The target is the HTH psq-type domain-containing protein from Dreissena polymorpha.

Target sequence: MSDPPSKRWRVELSLEDKIKLIKESEMLPKPTLKMLSEKYGVGKSTIWDVVRKKSAYIFSVLKVT

Starting minibinder sequence: SSSSSALMEMIKDLVIIGLKDIIKVFKKKGLDKKLVKKAKKMLKKVINEPTEKTINEGKKLVIKIYEKYGKEIDEALEKEAAEEQ

Structure prediction before any mutation:
């Protein structure tokens, strides 16, 4: 209600892009959700879901490799 | 070998992240201390000698630990991430 939507692409990140995102989220200094959202063109909530669930994504990728 | 090399580099990076997170969670929660020692040794091995053999050994260890403790790991890391906001 409060914010009119800017042109935000709600592209579901591929598994490969999620892996790149996870790797970048572990860099020091740690990037903010805003920085990652802008880089990947997805909402902060999408970034948050990947980051907070990173171990599940890592596990799923490793199992198929 | 070019796309195989890129894949192996990705697996290496994920194994390192996975092992670091496992070590952090297990030390904090006092989980399986033998697995912590094993994870620490594997982490050093993958970092210092990043060969296909060591990376695949690290991958198998991460998979094994997550299969047993994945829920605990996920919950601890999610809580930590929320606290860092």
């Amino acid at each position: 209600m409060s914010d009119p939507p800017s042109k935000r692409w709600r592209v579901e990140l591929s598994l490969e892009d999620k892996i790149k995102l996870i790797k970048e989220s572990e860099m020091l200094p740690k990037p903010t959700l805003k920085m990652l959202s802008e880089k990947y063109g997805v909402g902060k909530s999408t970034i948050w879901d990947v980051v907070r669930k990173k171990s599940a994504y890592i596990f799923s990728v490793l199992k198929v490799t | 070998s070019s796309s195989s090399s890129a894949l192996m580099e990705m697996i290496k990076d994920l194994v390192i992240i996975g092992l670091k997170d496992i070590i952090k969670v297990f030390k904090k929660k006092g989980l399986d201390k033998k697995l912590v020692k094993k994870a620490k040794k594997m982490l050093k091995k993958v970092i210092n000698e990043p060969t296909e053999k060591t990376i695949n050994e690290g991958k198998k260890l991460v998979i094994k630990i997550y299969e047993k403790y994945g829920k605990e790991i996920d919950e601890a890391l999610e809580k930590e991430a929320a606290e860092e906001q």

All structures and effects on binding described here are computational predictions rather than measurements.

## Variant 1

With the binder mutations Ile17Glu and Lys59Glu, the interface is predicted to be far weaker than in the starting design, which remains the parent. In the parent, Ile17 on helix 1 lies against target Glu26 and Ile58, while Lys59 on helix 3 touches target Leu62 and hydrogen-bonds to the backbone of target Thr65. The variant cannot be placed reliably. Repulsion between Glu17 and target Glu26 is a plausible cause, but neither mutation is tested alone.

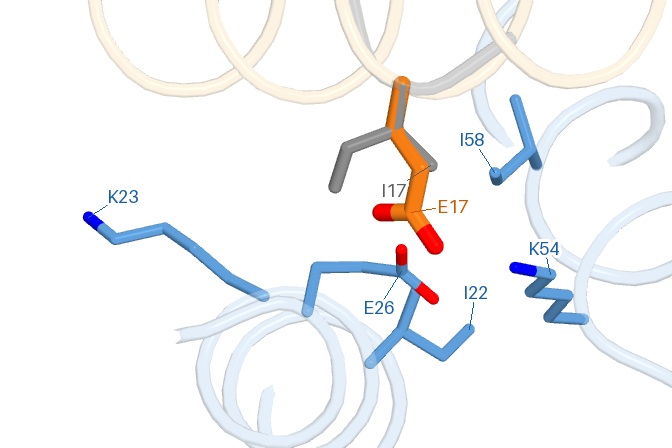
Ile17Glu overlaid on the parent's pose near target Glu26 and Ile58, with the old side chain gray, the new one orange and target residues blue. Here and below, any dashes link polar atoms that lie close in one sampled model; the text follows the consensus of the predictions, so the two can differ.

## Variant 2

The predicted effect of Lys27Ile with Ala81Leu is neutral for binding, and neither is kept. On helix 3, Ala81 reaches only target Trp48, whereas the larger leucine also meets target Val51 and Arg52. Binder position 27 has no consistent contact in either form. Elsewhere, binder Glu67 loses its salt bridge to target Lys63.

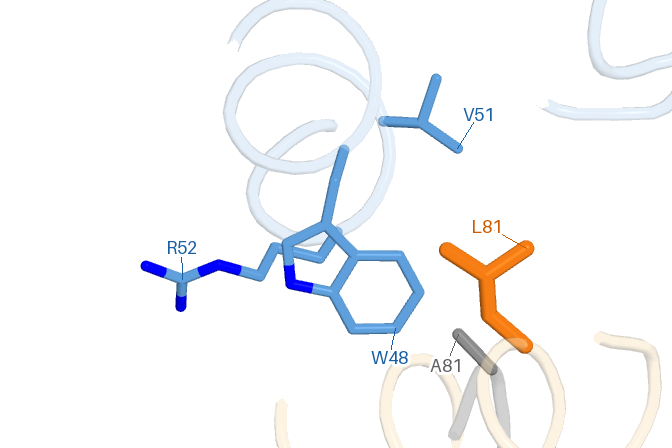
Ala81Leu beside target Trp48, Val51 and Arg52.

## Variant 3

For binding, the combination of Leu14Asn, Lys59Leu, Glu67Arg and Leu77Val is predicted to be highly detrimental, and it is discarded. No dependable bound arrangement emerges. The parent's Leu14, on helix 1, sits among target Ile19, Ile58 and Val61, a hydrophobic patch that probably suits polar asparagine poorly. Glu67Arg also puts a positive charge where the parent pairs with target Lys63. The individual contributions are unresolved.

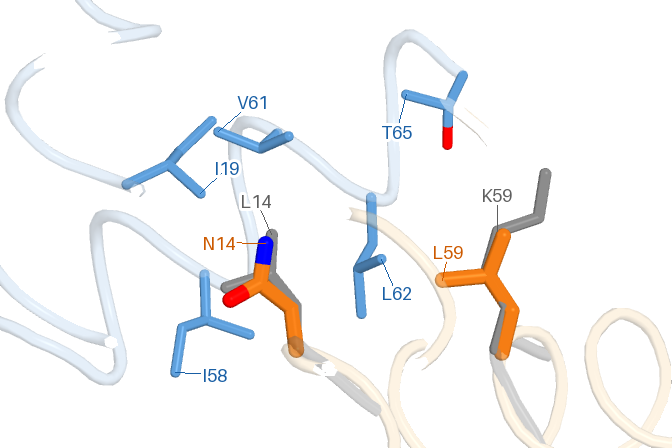
Leu14Asn and Lys59Leu overlaid on the parent's pose, with target Ile19, Ile58, Val61, Leu62 and Thr65.

## Variant 4

If the binder acquires Asp13Glu, Val15Ile, Asn56Gln and Asp74Ile, the complex is expected to be less stable, so the parent stands. Glu13 on helix 1 still touches target Lys23 but lacks the aspartate's salt bridge, and the bridge from binder Glu67 to target Lys63 also disappears. Ile15 preserves contact with target Leu62, and Ile74 rests on target Ser55 and Ala56, which Asp74 only grazes. The lost charge pairing may outweigh this added packing.

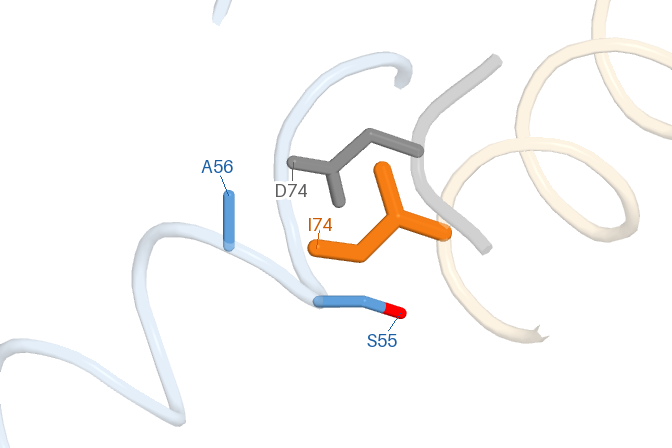
Asp74Ile beside target Ser55 and Ala56.

## Variant 5

Val36Ala, Glu49Lys, Asn56Gln and Glu67Asp leave the binder's modelled hold on the target about as it was, and none is retained. The first three positions make no persistent contact. The shorter Asp67 still lies against target Phe59 but forms no salt bridge with target Lys63, while binder Lys59 gains a hydrogen bond to target Thr65. That salt bridge therefore appears dispensable.

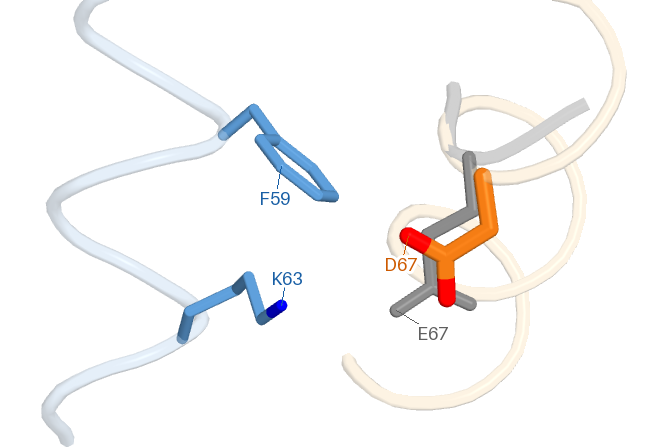
Glu67Asp with target Phe59 and Lys63.

## Variant 6

Under Tyr66Trp and Leu77Tyr, both on helix 3, the interface is predicted to become weaker, and the parent is unchanged. Trp66 covers target Ser55, Ala56 and Phe59 as tyrosine does, but drops the hydrogen bond to the Ala56 backbone. Tyr77 contacts and hydrogen-bonds to target Lys54, which leucine only brushes, while binder Glu78 loses its packing against target Arg52. The bulkier rings may shift the fit of the helix.

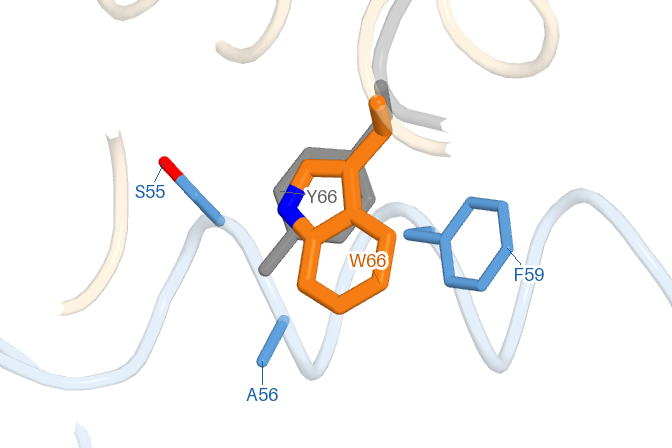
Tyr66Trp with target Ser55, Ala56 and Phe59.

## Variant 7

Lys71Pro with Asp74Ala has a favorable computed effect on binding, and this variant becomes the parent. Both sites are on helix 3. Position 71 has no stable target contact before or after, and Ala74 skims target Ser55 much as aspartate does. Binder Leu77 now settles against target Lys54, while binder Tyr66 loses contact with target Ala56. Removing a carboxylate from the interface edge may help, or proline may reshape the helix, but the contacts do not settle the cause.

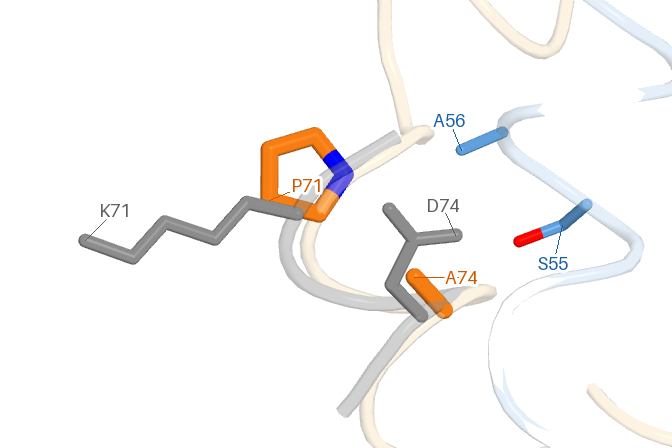
Asp74Ala and Lys71Pro with target Ser55 and Ala56.

## Variant 8

Asp13Ser, Tyr66Arg, Leu77Met and Gln85Asp are together predicted to be strongly detrimental to binding and are not adopted. Uncharged Ser13 cannot form the salt bridge to target Lys23. Arg66 hydrogen-bonds to the backbone of target Ser55 and still touches target Phe59, though without an aromatic ring. Met77 contacts target Ser55 in place of Lys54. At the binder's C-terminus, Asp85 gives up the contacts with target Leu33 and Trp48, and Ala82 also leaves that tryptophan. These scattered losses probably add up.

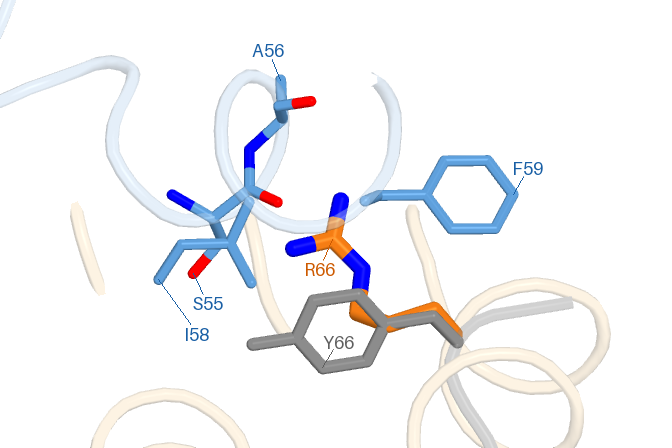
Tyr66Arg with target Ser55, Ala56, Ile58 and Phe59.

## Variant 9

Assuming the binder takes on Lys59Arg and Ala82Gly, the modelled complex is less stable, and the parent is kept. Arg59 retains the lysine's contacts and adds a hydrogen bond to the backbone of target Leu62. Gly82, however, hardly reaches target Trp48, against which alanine packs, and binder Ile17 separates from target Glu26. Glycine's lack of a side chain and low helix propensity may account for the decline.

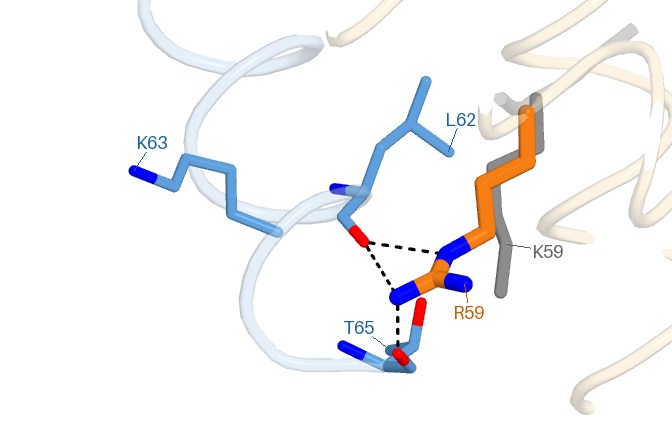
Lys59Arg with target Leu62, Lys63 and Thr65.

## Variant 10

Asp21Glu and Ala82Glu leave the predicted hold on the target much looser than the parent's, and both are dropped. Glu21 on helix 1 keeps the salt bridge to target Lys54 and adds packing there, but remains near the like charge of target Glu26. Glu82 sets a carboxylate-bearing side chain against target Trp48, which may be costly. Binder Ile17 shifts from target Glu26 to Ile22, and binder Leu77 from target Lys54 to Ser55. These changes do not readily explain so large a loss.

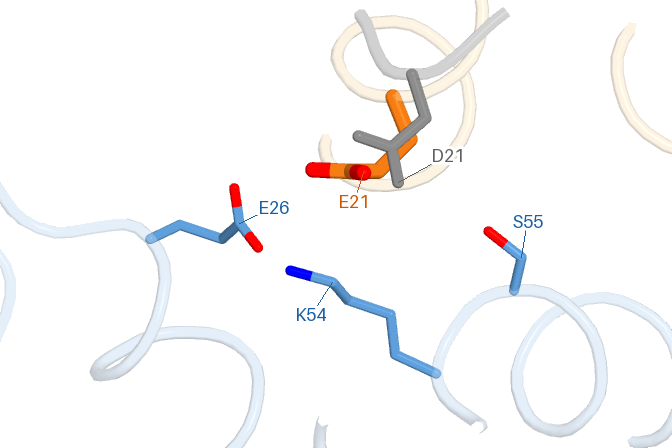
Asp21Glu with target Glu26, Lys54 and Ser55.

## Variant 11

Under Glu78Gln and Glu84Gln, the computed interface is neither clearly stronger nor weaker, so the parent stays. Gln78 on helix 3 remains against target Arg52 without the salt bridge, and Gln84 turns a marginal contact with target Lys30 into packing. Binder Leu77 loses contact with target Lys54. The bridge either contributes little or is offset by the new packing.

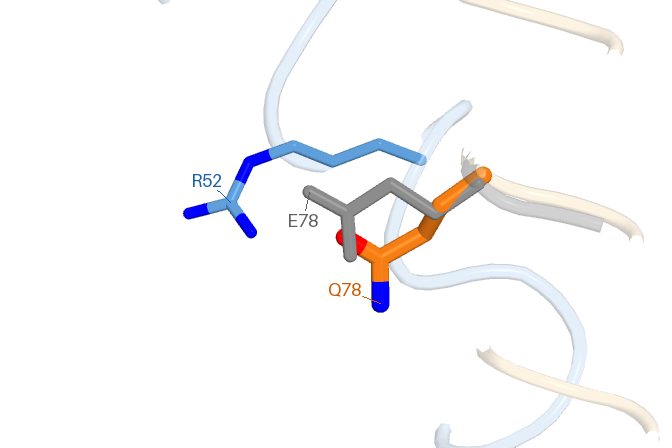
Glu78Gln beside target Arg52.

## Variant 12

The joint effect of Val25Ile, Asn56Leu, Ala76Gly and Ala81Leu is predicted to be favorable for binding, and all four pass into the new parent. Leu81 again extends the alanine's contact with target Trp48 to Val51 and Arg52, while the other three sites have no lasting target contact. Binder Met10, Ala82 and Gln85 lose packing against target Ile19, Trp48 and Leu33, respectively. Because Ala81Leu also occurs in the neutral variant 2, any benefit from it may depend on the accompanying mutations.

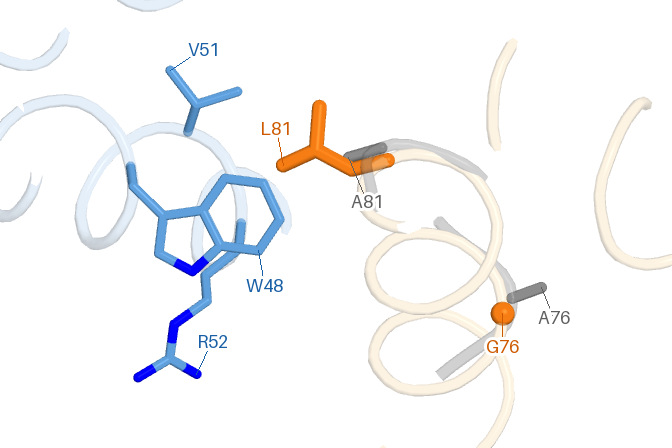
Ala81Leu and Ala76Gly with target Trp48, Val51 and Arg52.

## Variant 13

For binding to the target, Ala82Lys with Glu83Ala is predicted to be neutral, and the pair is not carried forward. Near the end of helix 3, Lys82 lies against target Trp48, which this parent's alanine scarcely meets. Binder position 83 stays out of regular contact. The added packing brings no evident net benefit.

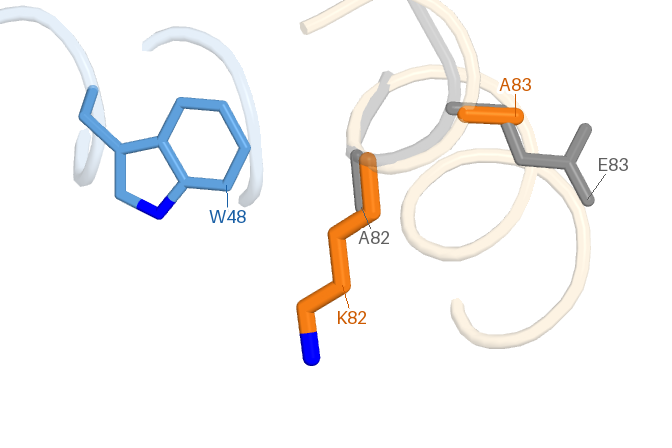
Ala82Lys and Glu83Ala with target Trp48.

## Variant 14

If the binder acquires Asp13Pro and Ile17Leu, the complex is expected to be less stable, and the parent is retained. Pro13 touches target Lys23 without a salt bridge and may distort helix 1. Leu17 keeps contact with target Lys23 and Glu26 but misses Ile58, and binder Met10 comes away from target Val61. Both charge pairing and hydrophobic fit appear to suffer.

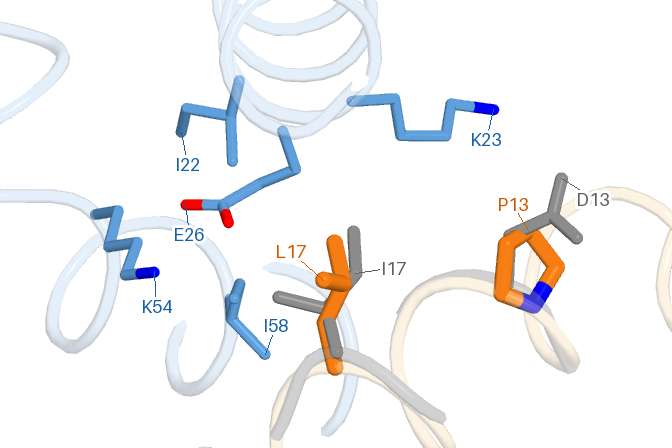
Ile17Leu and Asp13Pro with target Lys23, Glu26 and Ile58.

## Variant 15

Leu14Asp, Lys59Arg, Ile63Glu and Leu81Ile leave the binder's predicted hold far looser, and the variant is set aside. Its position on the target is too uncertain to assign contacts. In the parent, Leu14 engages target Ile19, Ile58, Val61 and Leu62, and Ile63 engages target Phe59, Leu62 and Lys63. Burying carboxylates on this largely nonpolar surface is probably costly. Variant 3 is consistent with this reading at position 14, although neither variant isolates it.

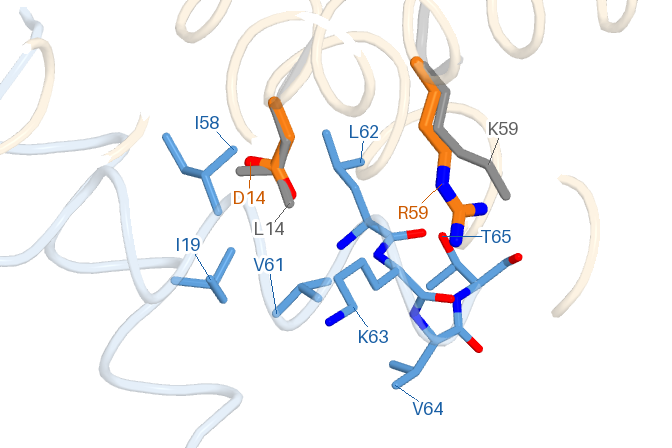
Leu14Asp and Lys59Arg overlaid on the parent's pose, with target Ile19, Ile58, Val61, Leu62 and Thr65.

## Variant 16

Under Ile11Leu, Asp21Tyr, Ala74Leu and Leu81Trp, the interface is predicted to become much weaker, and the parent stands. Tyr21 trades the salt bridge to target Lys54 for broader packing and a hydrogen bond to target Glu26. Leu74 reaches target Lys53, and Trp81 gains target Ser25 and Leu33 but loses Arg52. On helix 1, Leu11 retains only a glancing contact with target Thr65, while Met10, Val15 and Ile17 lose target Val61, Leu62 and Glu26, respectively. Despite other gains, including a salt bridge from binder Lys24 to target Glu26, the added bulk may displace this helix.

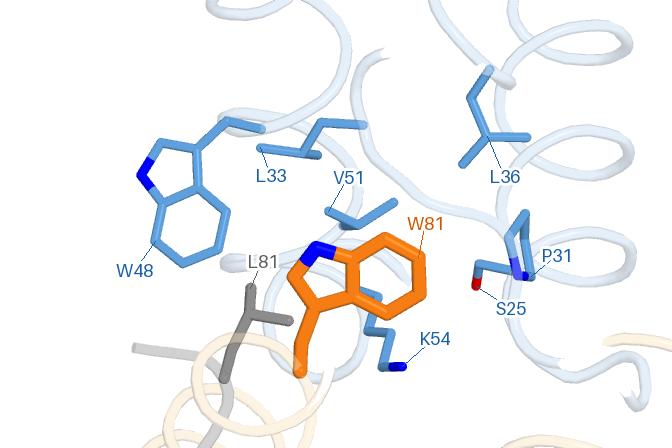
Leu81Trp with target Ser25, Leu33, Trp48 and Val51.

## Final design and interface preferences

Variant 12 is the best design overall, with a confidently modelled interface and better predicted binding than the start. It carries Val25Ile, Asn56Leu, Lys71Pro, Asp74Ala, Ala76Gly and Ala81Leu.

Final sequence: SSSSSALMEMIKDLVIIGLKDIIKIFKKKGLDKKLVKKAKKMLKKVINEPTEKTILEGKKLVIKIYEKYGPEIAEGLEKELAEEQ

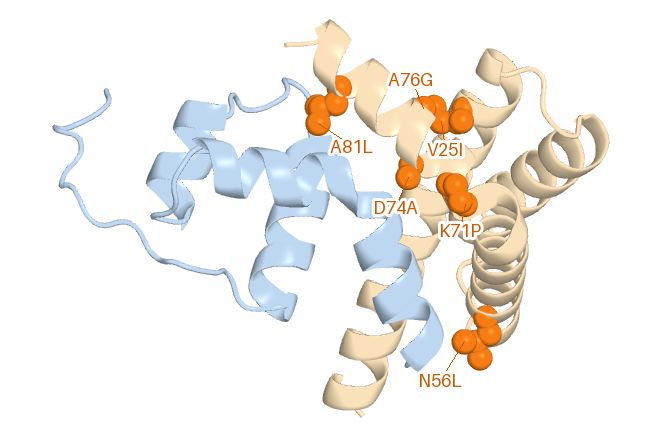
The final complex, with the target pale blue, the binder pale orange and side chains that differ from the start shown as orange spheres.

Since every variant combines mutations, the preferences at single positions are inferences. The predictions favor a hydrophobic center, in which binder Met10, Leu14, Val15 and Ile17 on helix 1 and Val62, Ile63 and Tyr66 on helix 3 cover target Ile19, Ile58, Phe59, Val61 and Leu62. Around it, they favor aspartates at binder positions 13 and 21, paired with target Lys23 and Lys54, and retain Lys59 against target Leu62 and Thr65. Further along helix 3, they favor Pro71 together with a small Ala74 and, in the final background, a medium-sized hydrophobic Leu81 against target Trp48, Val51 and Arg52. Salt bridges from binder positions 67 and 78 appear less important.

The predictions disfavor variants that put polar or charged side chains at binder positions 14, 17 or 63, replace Asp13, Asp21 or Tyr66, place glycine or glutamate at 82, or enlarge several interface side chains at once. They favor preserving the hydrophobic center and the helix 1 salt bridges over adding contacts at their expense.